# Substitutions in a minibinder against an RsmF PUA-like domain protein

The target was the rRNA small subunit methyltransferase F RNA-binding PUA-like domain-containing protein.

Target sequence: MRAFILKYLRDRFSIQKKIFSNYSFIIKGEKIWIVYKDVLEKNLDGLNIESVGLLFGRYFKRQERFKPTTNALQIFGRYATKNIVELNEKEKDMYIKGYDLEKKLNLEEGYVIIKFKNDILGCGLYRNGKIKNQIPKARKIF

Starting binder: SKEERKDRKVVLKVFELITEAYEKGETDVDKLIEIAKERIKDSKALERAVKTLKKMKGKGFSGKQFIQALDMRKLSLRAMLN

Backbone model:
Amino acid sequence: MRAFILKYLRDRFSIQKKIFSNYSFIIKGEKIWIVYKDVLEKNLDGLNIESVGLLFGRYFKRQERFKPTTNALQIFGRYATKNIVELNEKEKDMYIKGYDLEKKLNLEEGYVIIKFKNDILGCGLYRNGKIKNQIPKARKIF
Amino acid sequence: SKEERKDRKVVLKVFELITEAYEKGETDVDKLIEIAKERIKDSKALERAVKTLKKMKGKGFSGKQFIQALDMRKLSLRAMLN
Repeated sequence: MRAFILKYLRDRFSIQKKIFSNYSFIIKGEKIWIVYKDVLEKNLDGLNIESVGLLFGRYFKRQERFKPTTNALQIFGRYATKNIVELNEKEKDMYIKGYDLEKKLNLEEGYVIIKFKNDILGCGLYRNGKIKNQIPKARKIF
Repeated sequence: SKEERKDRKVVLKVFELITEAYEKGETDVDKLIEIAKERIKDSKALERAVKTLKKMKGKGFSGKQFIQALDMRKLSLRAMLN
């Protein structure tokens, strides 16, 4: 799983594997957690993974597809140099409200990092001249 | 809610203070936890945070491991406050 995730991040976003040298990935069902390697030296029985780690992404076994979380992109997306979509203010306002965007880009279809100025807003899905909003609906409601 | 957002800001601020103390040389986990305990009067949300920090101490976390775990918690809180 580690090798697959790191290859995807390198190929899709040009995020180098060395960025993750101090971290481990923990798989629990479809969820992939990121944790400092040093913390895993302790017996974590009785601690929830949420107490020591961050939800990094989900792996959809049938599709063989990894989807990073918005949090993962906000934290590690600053090291990306590929498949970043810069929004203007109007597009940003639509995006944070949950709307899809009409935007033709010279990019391969797939997940993209959505950015406004210095802020990473989250994940988008680019397909056929459109960016589908990937902000979780539960997050938008609360 | 408005209250939940306020609590997240307080907890995040306290975790930042703990991290700052560590960066200035405080490696004693008991003293780092005390930063949060002192502020429970300011927000009851810190009671849950202190219980978690005490569990980490009970597992033998070093000061460095303590701060590494808090780093993940701070990142989660910041994301929720966007």

All structures and outcomes here were computed predictions, and none was tested by experiment.

## Along the binder's helix 4

Step 1 made Q65Y/N82A in the starting binder. Gln65 had hydrogen-bonded to the backbone of target Asp38 and lain against Val39 and Lys42, while Asn82 only grazed target Arg139. After these substitutions, predicted affinity was far lower. Tyr65 bonded to target Glu41 instead, and the binder shifted, losing the contacts of its Lys55 and Lys59 with target Leu47 and Asp45. The ring may have been too bulky for glutamine's place.

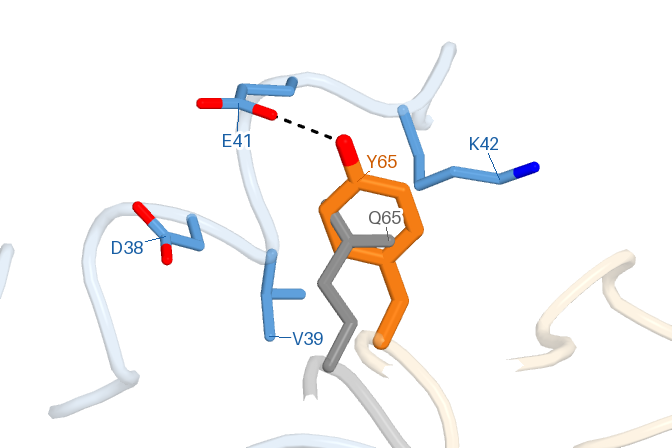
Q65Y beside target Asp38, Val39, Glu41 and Lys42, with the old side chain gray, the new one orange and target residues blue. The close-ups each come from a single predicted structure, whose polar contacts are dashed; a bond that most other predictions lack is treated as absent in the text.

Step 2 tried R73Y/S76P/A79I. Arg73 had rested on target Ser51, Ser76 had brushed target Leu54, and the backbone of Ala79 had bonded to target Arg139. Against the starting design, modelled binding was weaker. The new side chains reached target Phe142, Asn71 and Gln74, but the Arg139 bond disappeared, as did binder Met72's contact with target Tyr23. Proline, which lacks a backbone NH, may have strained the helix.

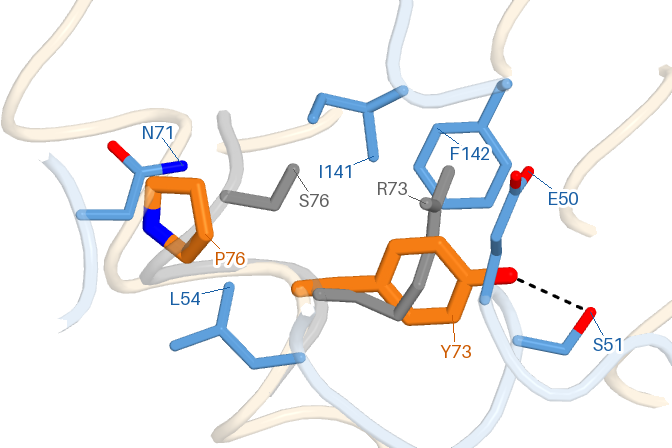
R73Y and S76P with target Ser51, Leu54, Asn71 and Phe142.

Step 3 combined M72R/S76P/A79D. Besides the two positions just described, this altered Met72, which had nestled among target Tyr23, Tyr36, Val52 and Gly53. The predicted binding outlook was strongly negative, and the binder could not be placed reliably. A charge in that largely nonpolar patch was a plausible cause, though the proline and aspartate could also have contributed.

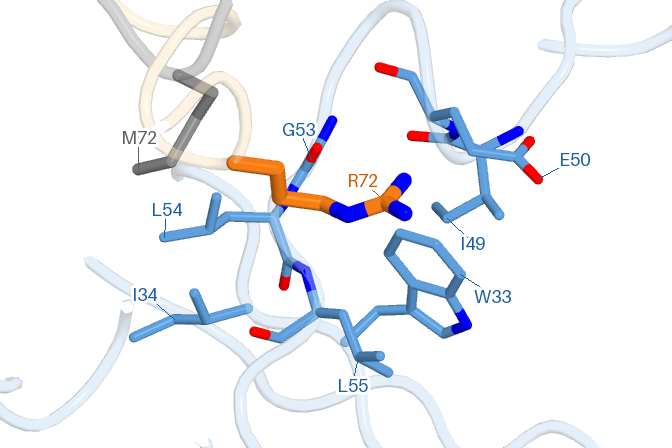
M72R, laid onto the earlier design's pose, near target Ile34, Glu50, Gly53 and Leu54.

## Helix 3 and the target's Leu47 and Ser51

Step 4 introduced M56F/R73Q, at two binder residues that had both leaned on target Ser51. The computed hold on the target tightened, and this became the best design so far. Phe56 spread across target Leu47, Ser51 and Val52, while Gln73 bonded to the Ser51 backbone. Binder Lys59 gained contact with Leu47 as binder Phe61 lost it. Fuller nonpolar coverage and the new hydrogen bond could each have helped.

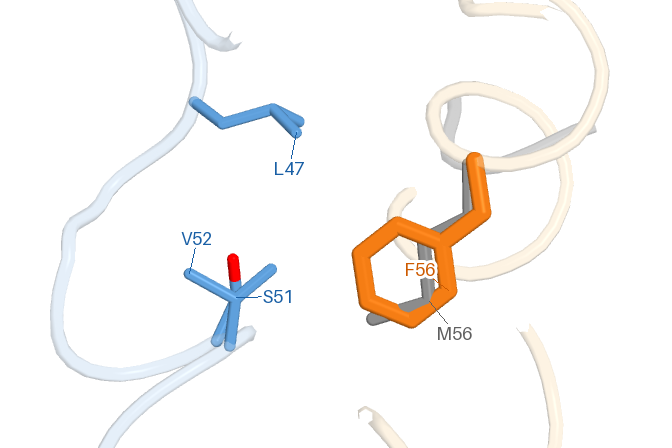
M56F with target Leu47, Ser51 and Val52.

Step 5 applied K55E/M72Q/Q73L to the step 4 design. Lys55 had touched target Leu47, Met72 had filled the patch by target Tyr36, and Gln73 had bonded to target Ser51. With these substitutions, expected affinity fell sharply, and no dependable binding position emerged. A polar residue at 72 was again suspect, but leucine also could not make Gln73's side-chain hydrogen bond.

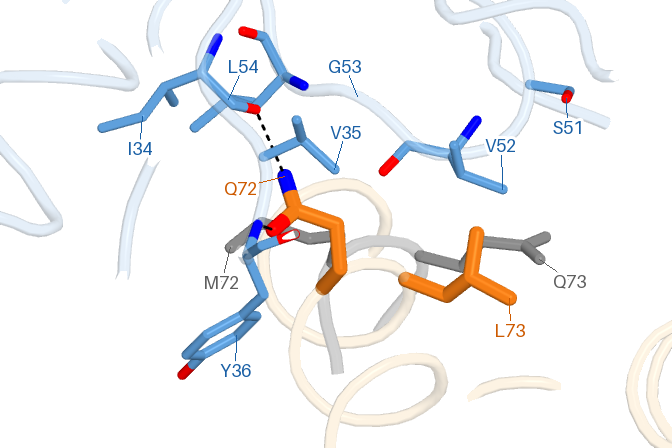
M72Q and Q73L with target Ile34, Tyr36, Ser51, Val52 and Gly53.

Step 6 made G58A/K59V. Gly58 had no lasting target contact, whereas Lys59 had bonded to the backbone of target Asp45 and lain along Leu47. Compared with the best design so far, predicted binding was weaker. Ala58 stayed clear of the target, and Val59 kept only the Leu47 contact. Losing the hydrogen bond, which valine's side chain cannot form, probably mattered.

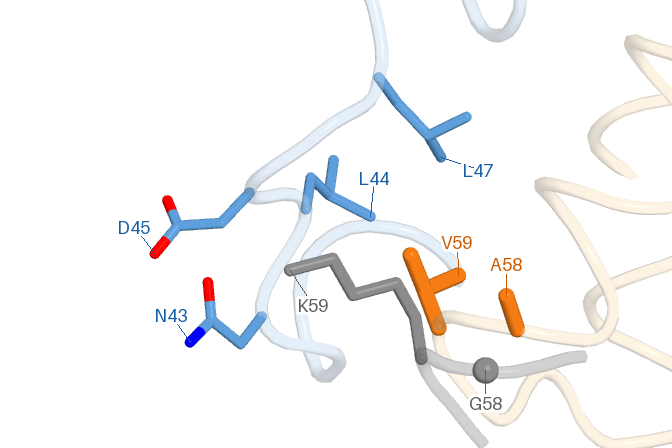
K59V and G58A beside target Asn43, Leu44, Asp45 and Leu47.

Step 7 tried K9E/F56M/A79S. Lys9 had made no consistent contact, Phe56 had covered target Leu47, Ser51 and Val52, and Ala79 had met target Asn71 and Arg139. The computed outlook was about neutral, so the step 4 design was kept. Met56 gave up Val52, binder Phe61 regained Leu47, and Ser79 bonded to target Asn71 and Gln74. Either methionine served nearly as well as phenylalanine, or the serine compensated.

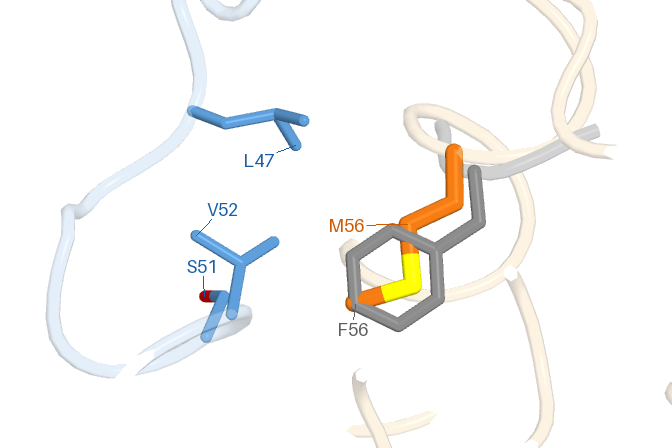
F56M with target Leu47, Ser51 and Val52.

## Helix 4 over the target's Tyr36, Asp38 and Val52

Step 8 paired A69S/M72Q, at binder residues that had both touched target Val52. The predicted hold was far looser, with no trustworthy arrangement of the two proteins. Both substitutions put polar groups against a nonpolar surface, where they would probably shed water without finding hydrogen-bond partners.

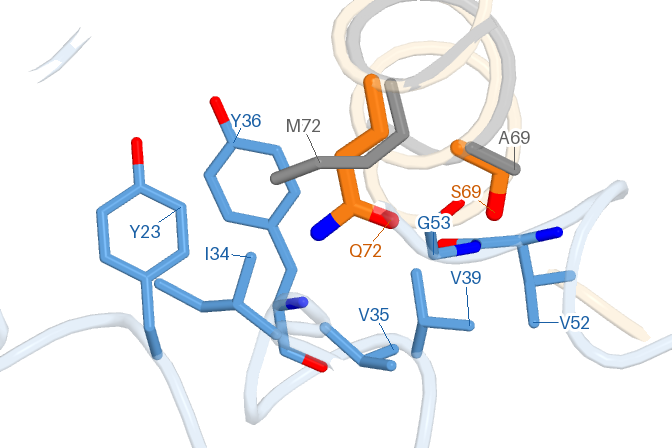
M72Q and A69S, laid onto the earlier design's pose, with target Tyr23, Tyr36, Val39 and Val52.

Step 9 made A69D/D71R. Ala69 had sat against target Val52, and Asp71 had hydrogen-bonded to target Tyr36. Afterwards, modelled affinity was much lower and the binder's placement was uncertain. Aspartate at 69 would have pressed a charge against valine, while arginine at 71 removed the carboxylate that had accepted the tyrosine's hydrogen bond. Either could have been responsible.

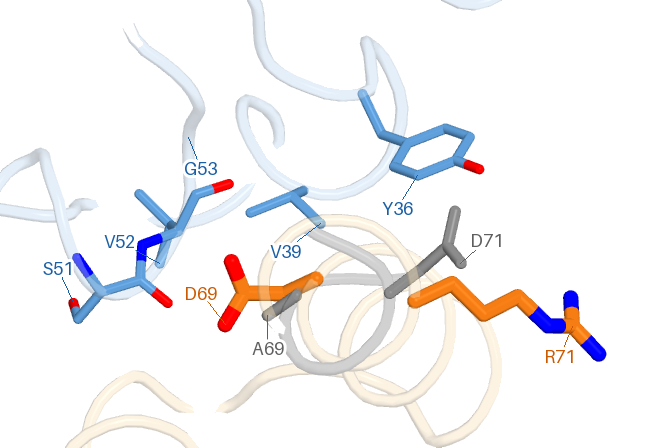
A69D and D71R, laid onto the earlier design's pose, near target Tyr36, Val39 and Val52.

Step 10 introduced Q65R/A79R. Gln65 had fitted among target Asp38, Val39 and Lys42, and Ala79 had lain by target Asn71 and Arg139. Relative to the best design so far, binding was predicted to be far weaker, and no credible complex formed. Each arginine brought bulk and positive charge near a basic target residue, which may have caused crowding or repulsion.

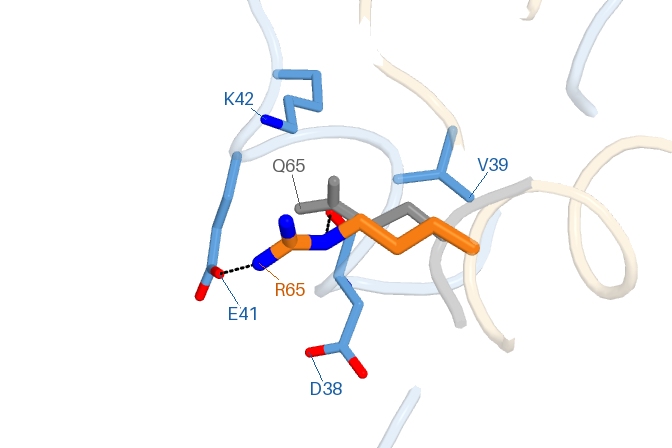
Q65R with target Asp38, Val39, Glu41 and Lys42.

## Around the target's Leu47, Val52 and Ile75

Step 11 tried K55R/L75E. Lys55 had rested on target Leu47, and binder Leu75 on target Ile75. The modelled outlook for binding was strongly negative. Both new residues kept the same partners, so the contacts alone did not explain this. Lysine to arginine was the milder swap, making a carboxylate against isoleucine the likelier cost.

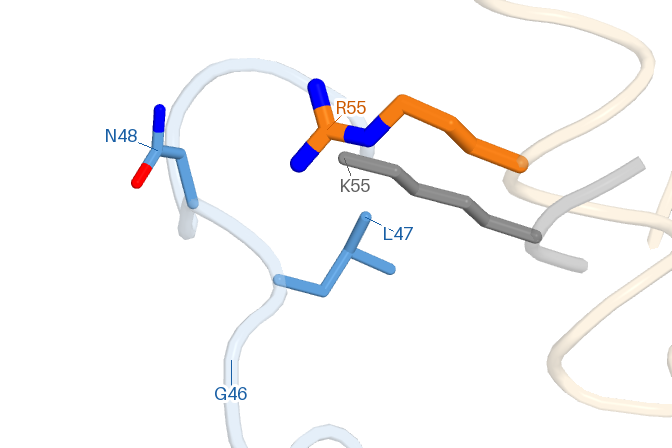
K55R beside target Gly46, Leu47 and Asn48.

Step 12 combined F56E/A69S/M72Q, at three binder residues that had all contacted target Val52. The expected hold loosened greatly, and the binder found no reliable position. This repeated step 8 with an added charge, presumably leaving the valine's surroundings too polar, so it said little about Glu56 itself.

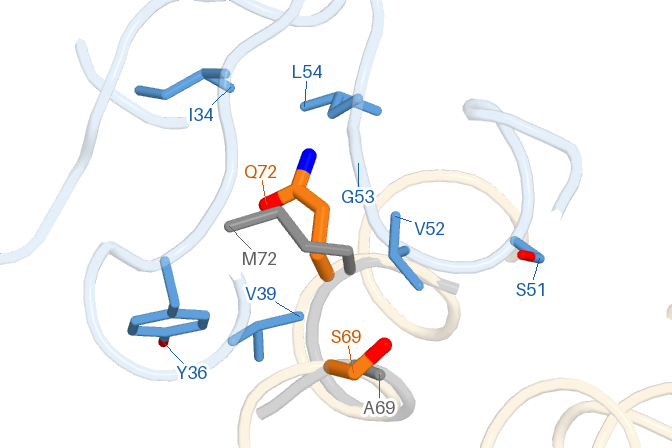
M72Q and A69S, laid onto the earlier design's pose, with target Ile34, Tyr36, Val52 and Leu54.

Step 13 made Q73R/A79S. Gln73 had bonded to the backbone of target Ser51, and Ala79 had met target Asn71 and Arg139. After the pair, predicted affinity was about the same, and the step 4 design stayed. Arg73 bonded to the backbone of target Glu50, Ser51 and Gly53, and Ser79 to target Asn71 and Gln74, while binder Ala69 lost touch with Val52. With step 7, this suggested that neither step 4 substitution was indispensable, at least alongside Ser79.

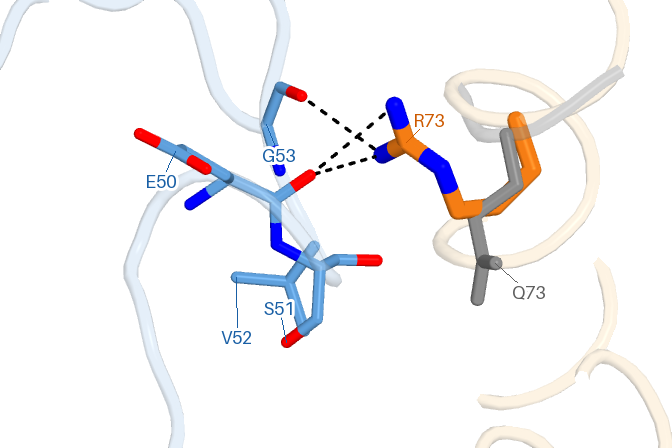
Q73R with target Glu50, Ser51, Val52 and Gly53.

Step 14 introduced F61I/Q65Y/L75F. Phe61 had sat among target Val39, Lys42, Leu44 and Val52, with Gln65 nearby on target Asp38 and Leu75 on target Ile75. Set against the best design so far, computed binding was far weaker, with no well-defined placement. Isoleucine may have underfilled the Phe61 site while the new rings crowded theirs. Tyr65 had also accompanied the decline in step 1.

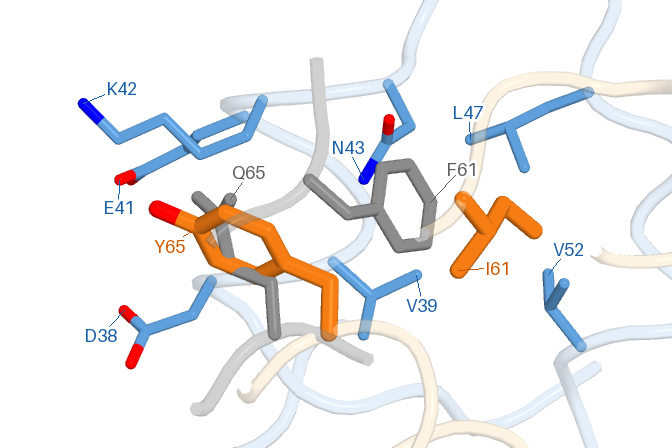
Q65Y and F61I with target Asp38, Val39, Lys42, Leu47 and Val52.

Step 15 tried F56W/Q65N/L75Q. Phe56 had spanned target Leu47, Ser51 and Val52, Gln65 had bonded to target Asp38, and Leu75 had met target Ile75. The predicted outlook was strongly negative. Asn65, probably too short, retained only target Lys42. Trp56 lost Ser51, and Gln75 set a polar group against Ile75. Binder Ala69 and Met72 both came away from Val52, which a few new contacts elsewhere apparently did not offset.

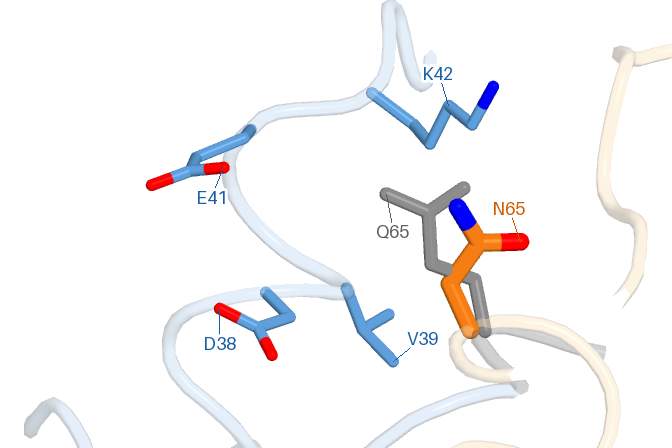
Q65N with target Asp38, Val39, Glu41 and Lys42.

## The rim of the interface

Step 16 made A49Y/S76L/M80E. Neither Ala49 nor Met80 had touched the target consistently, and Ser76 had only skimmed target Leu54. The modelled hold became tighter, making this the best design so far. Tyr49 lay against target Phe142, Leu76 against target Asn71, and Glu80 hydrogen-bonded to Asn71. Binder Arg8 also reached target Arg139 and Ile141, and binder Thr52 met Phe142. The gain probably came from widening the interface, though no single substitution could be credited.

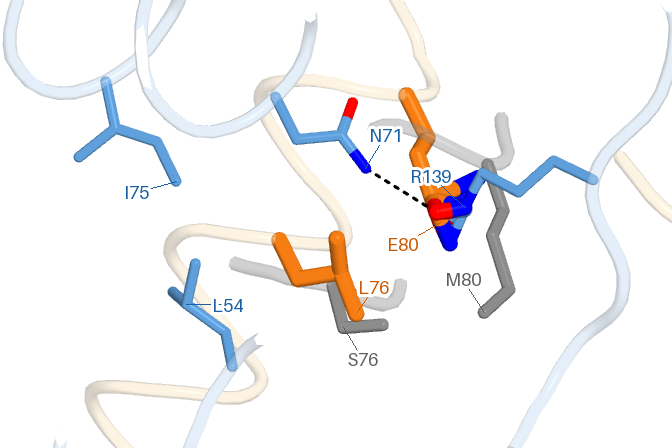
S76L and M80E with target Leu54, Asn71, Ile75 and Arg139.

Step 17 applied K59V/G63A/D71N to the step 16 design. Lys59 had bonded to the backbone of target Asp45, Gly63 had no regular contact, and Asp71 had bonded to target Tyr36. After these substitutions, predicted affinity was far lower. The binder moved, taking Val59 to target Tyr23, Leu54 and Ile75, and Asn71 of the binder to target Asp119. Binder Arg8 lost target Arg139 and Ile141. The original hydrogen bonds at 59 and 71 may have helped fix the binder's orientation.

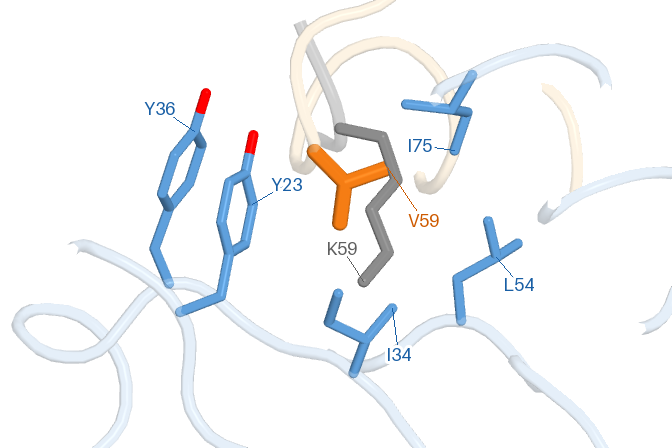
K59V, with the old binder laid onto the new pose, near target Tyr23, Tyr36, Leu54 and Ile75.

## What the predictions favored at this target

The best design overall was that of step 16, carrying A49Y/M56F/R73Q/S76L/M80E. It was predicted to bind far better than the starting design, with a confidently modelled interface.

Final binder: SKEERKDRKVVLKVFELITEAYEKGETDVDKLIEIAKERIKDSKALERYVKTLKKFKGKGFSGKQFIQALDMQKLLLRAELN

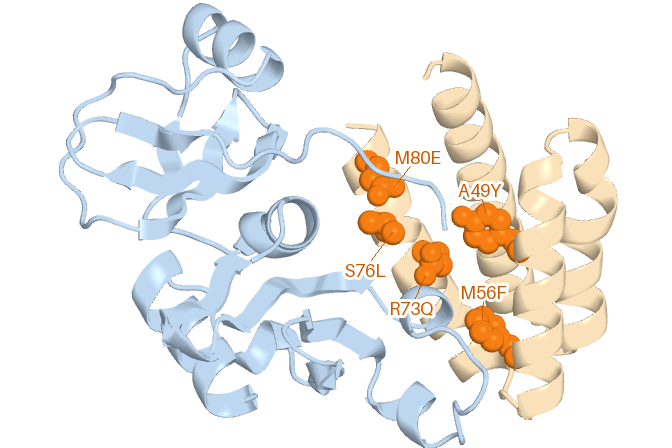
The whole final complex, with the target pale blue, the binder pale orange and side chains that differ from the start as orange spheres.

The predictions favored a nonpolar center, although substitutions always came in groups, so each preference remained an inference. Binder Met72 covered the target surface around Tyr23, Tyr36 and Val52. Beside it, the binder did best with a small Ala69, an aromatic Phe61, phenylalanine or methionine at 56, and Leu75 against target Ile75.

Around that center, the predictions favored polar side chains of the right reach: Lys59 to the backbone of target Asp45, Gln65 to that of Asp38, and Asp71 to target Tyr36. Binder Lys64 and Gln68 also engaged Asp38 but were never varied. Position 73 accepted glutamine or arginine, and 79 alanine or serine. At the rim, Tyr49, Leu76 and Glu80 together extended the binder onto target Phe142 and Asn71.

The predictions disfavored designs with polar or charged residues at binder positions 69, 72 or 75, any tested replacement of Gln65 or Asp71, valine at 59, proline at 76, or a bulky residue at 79.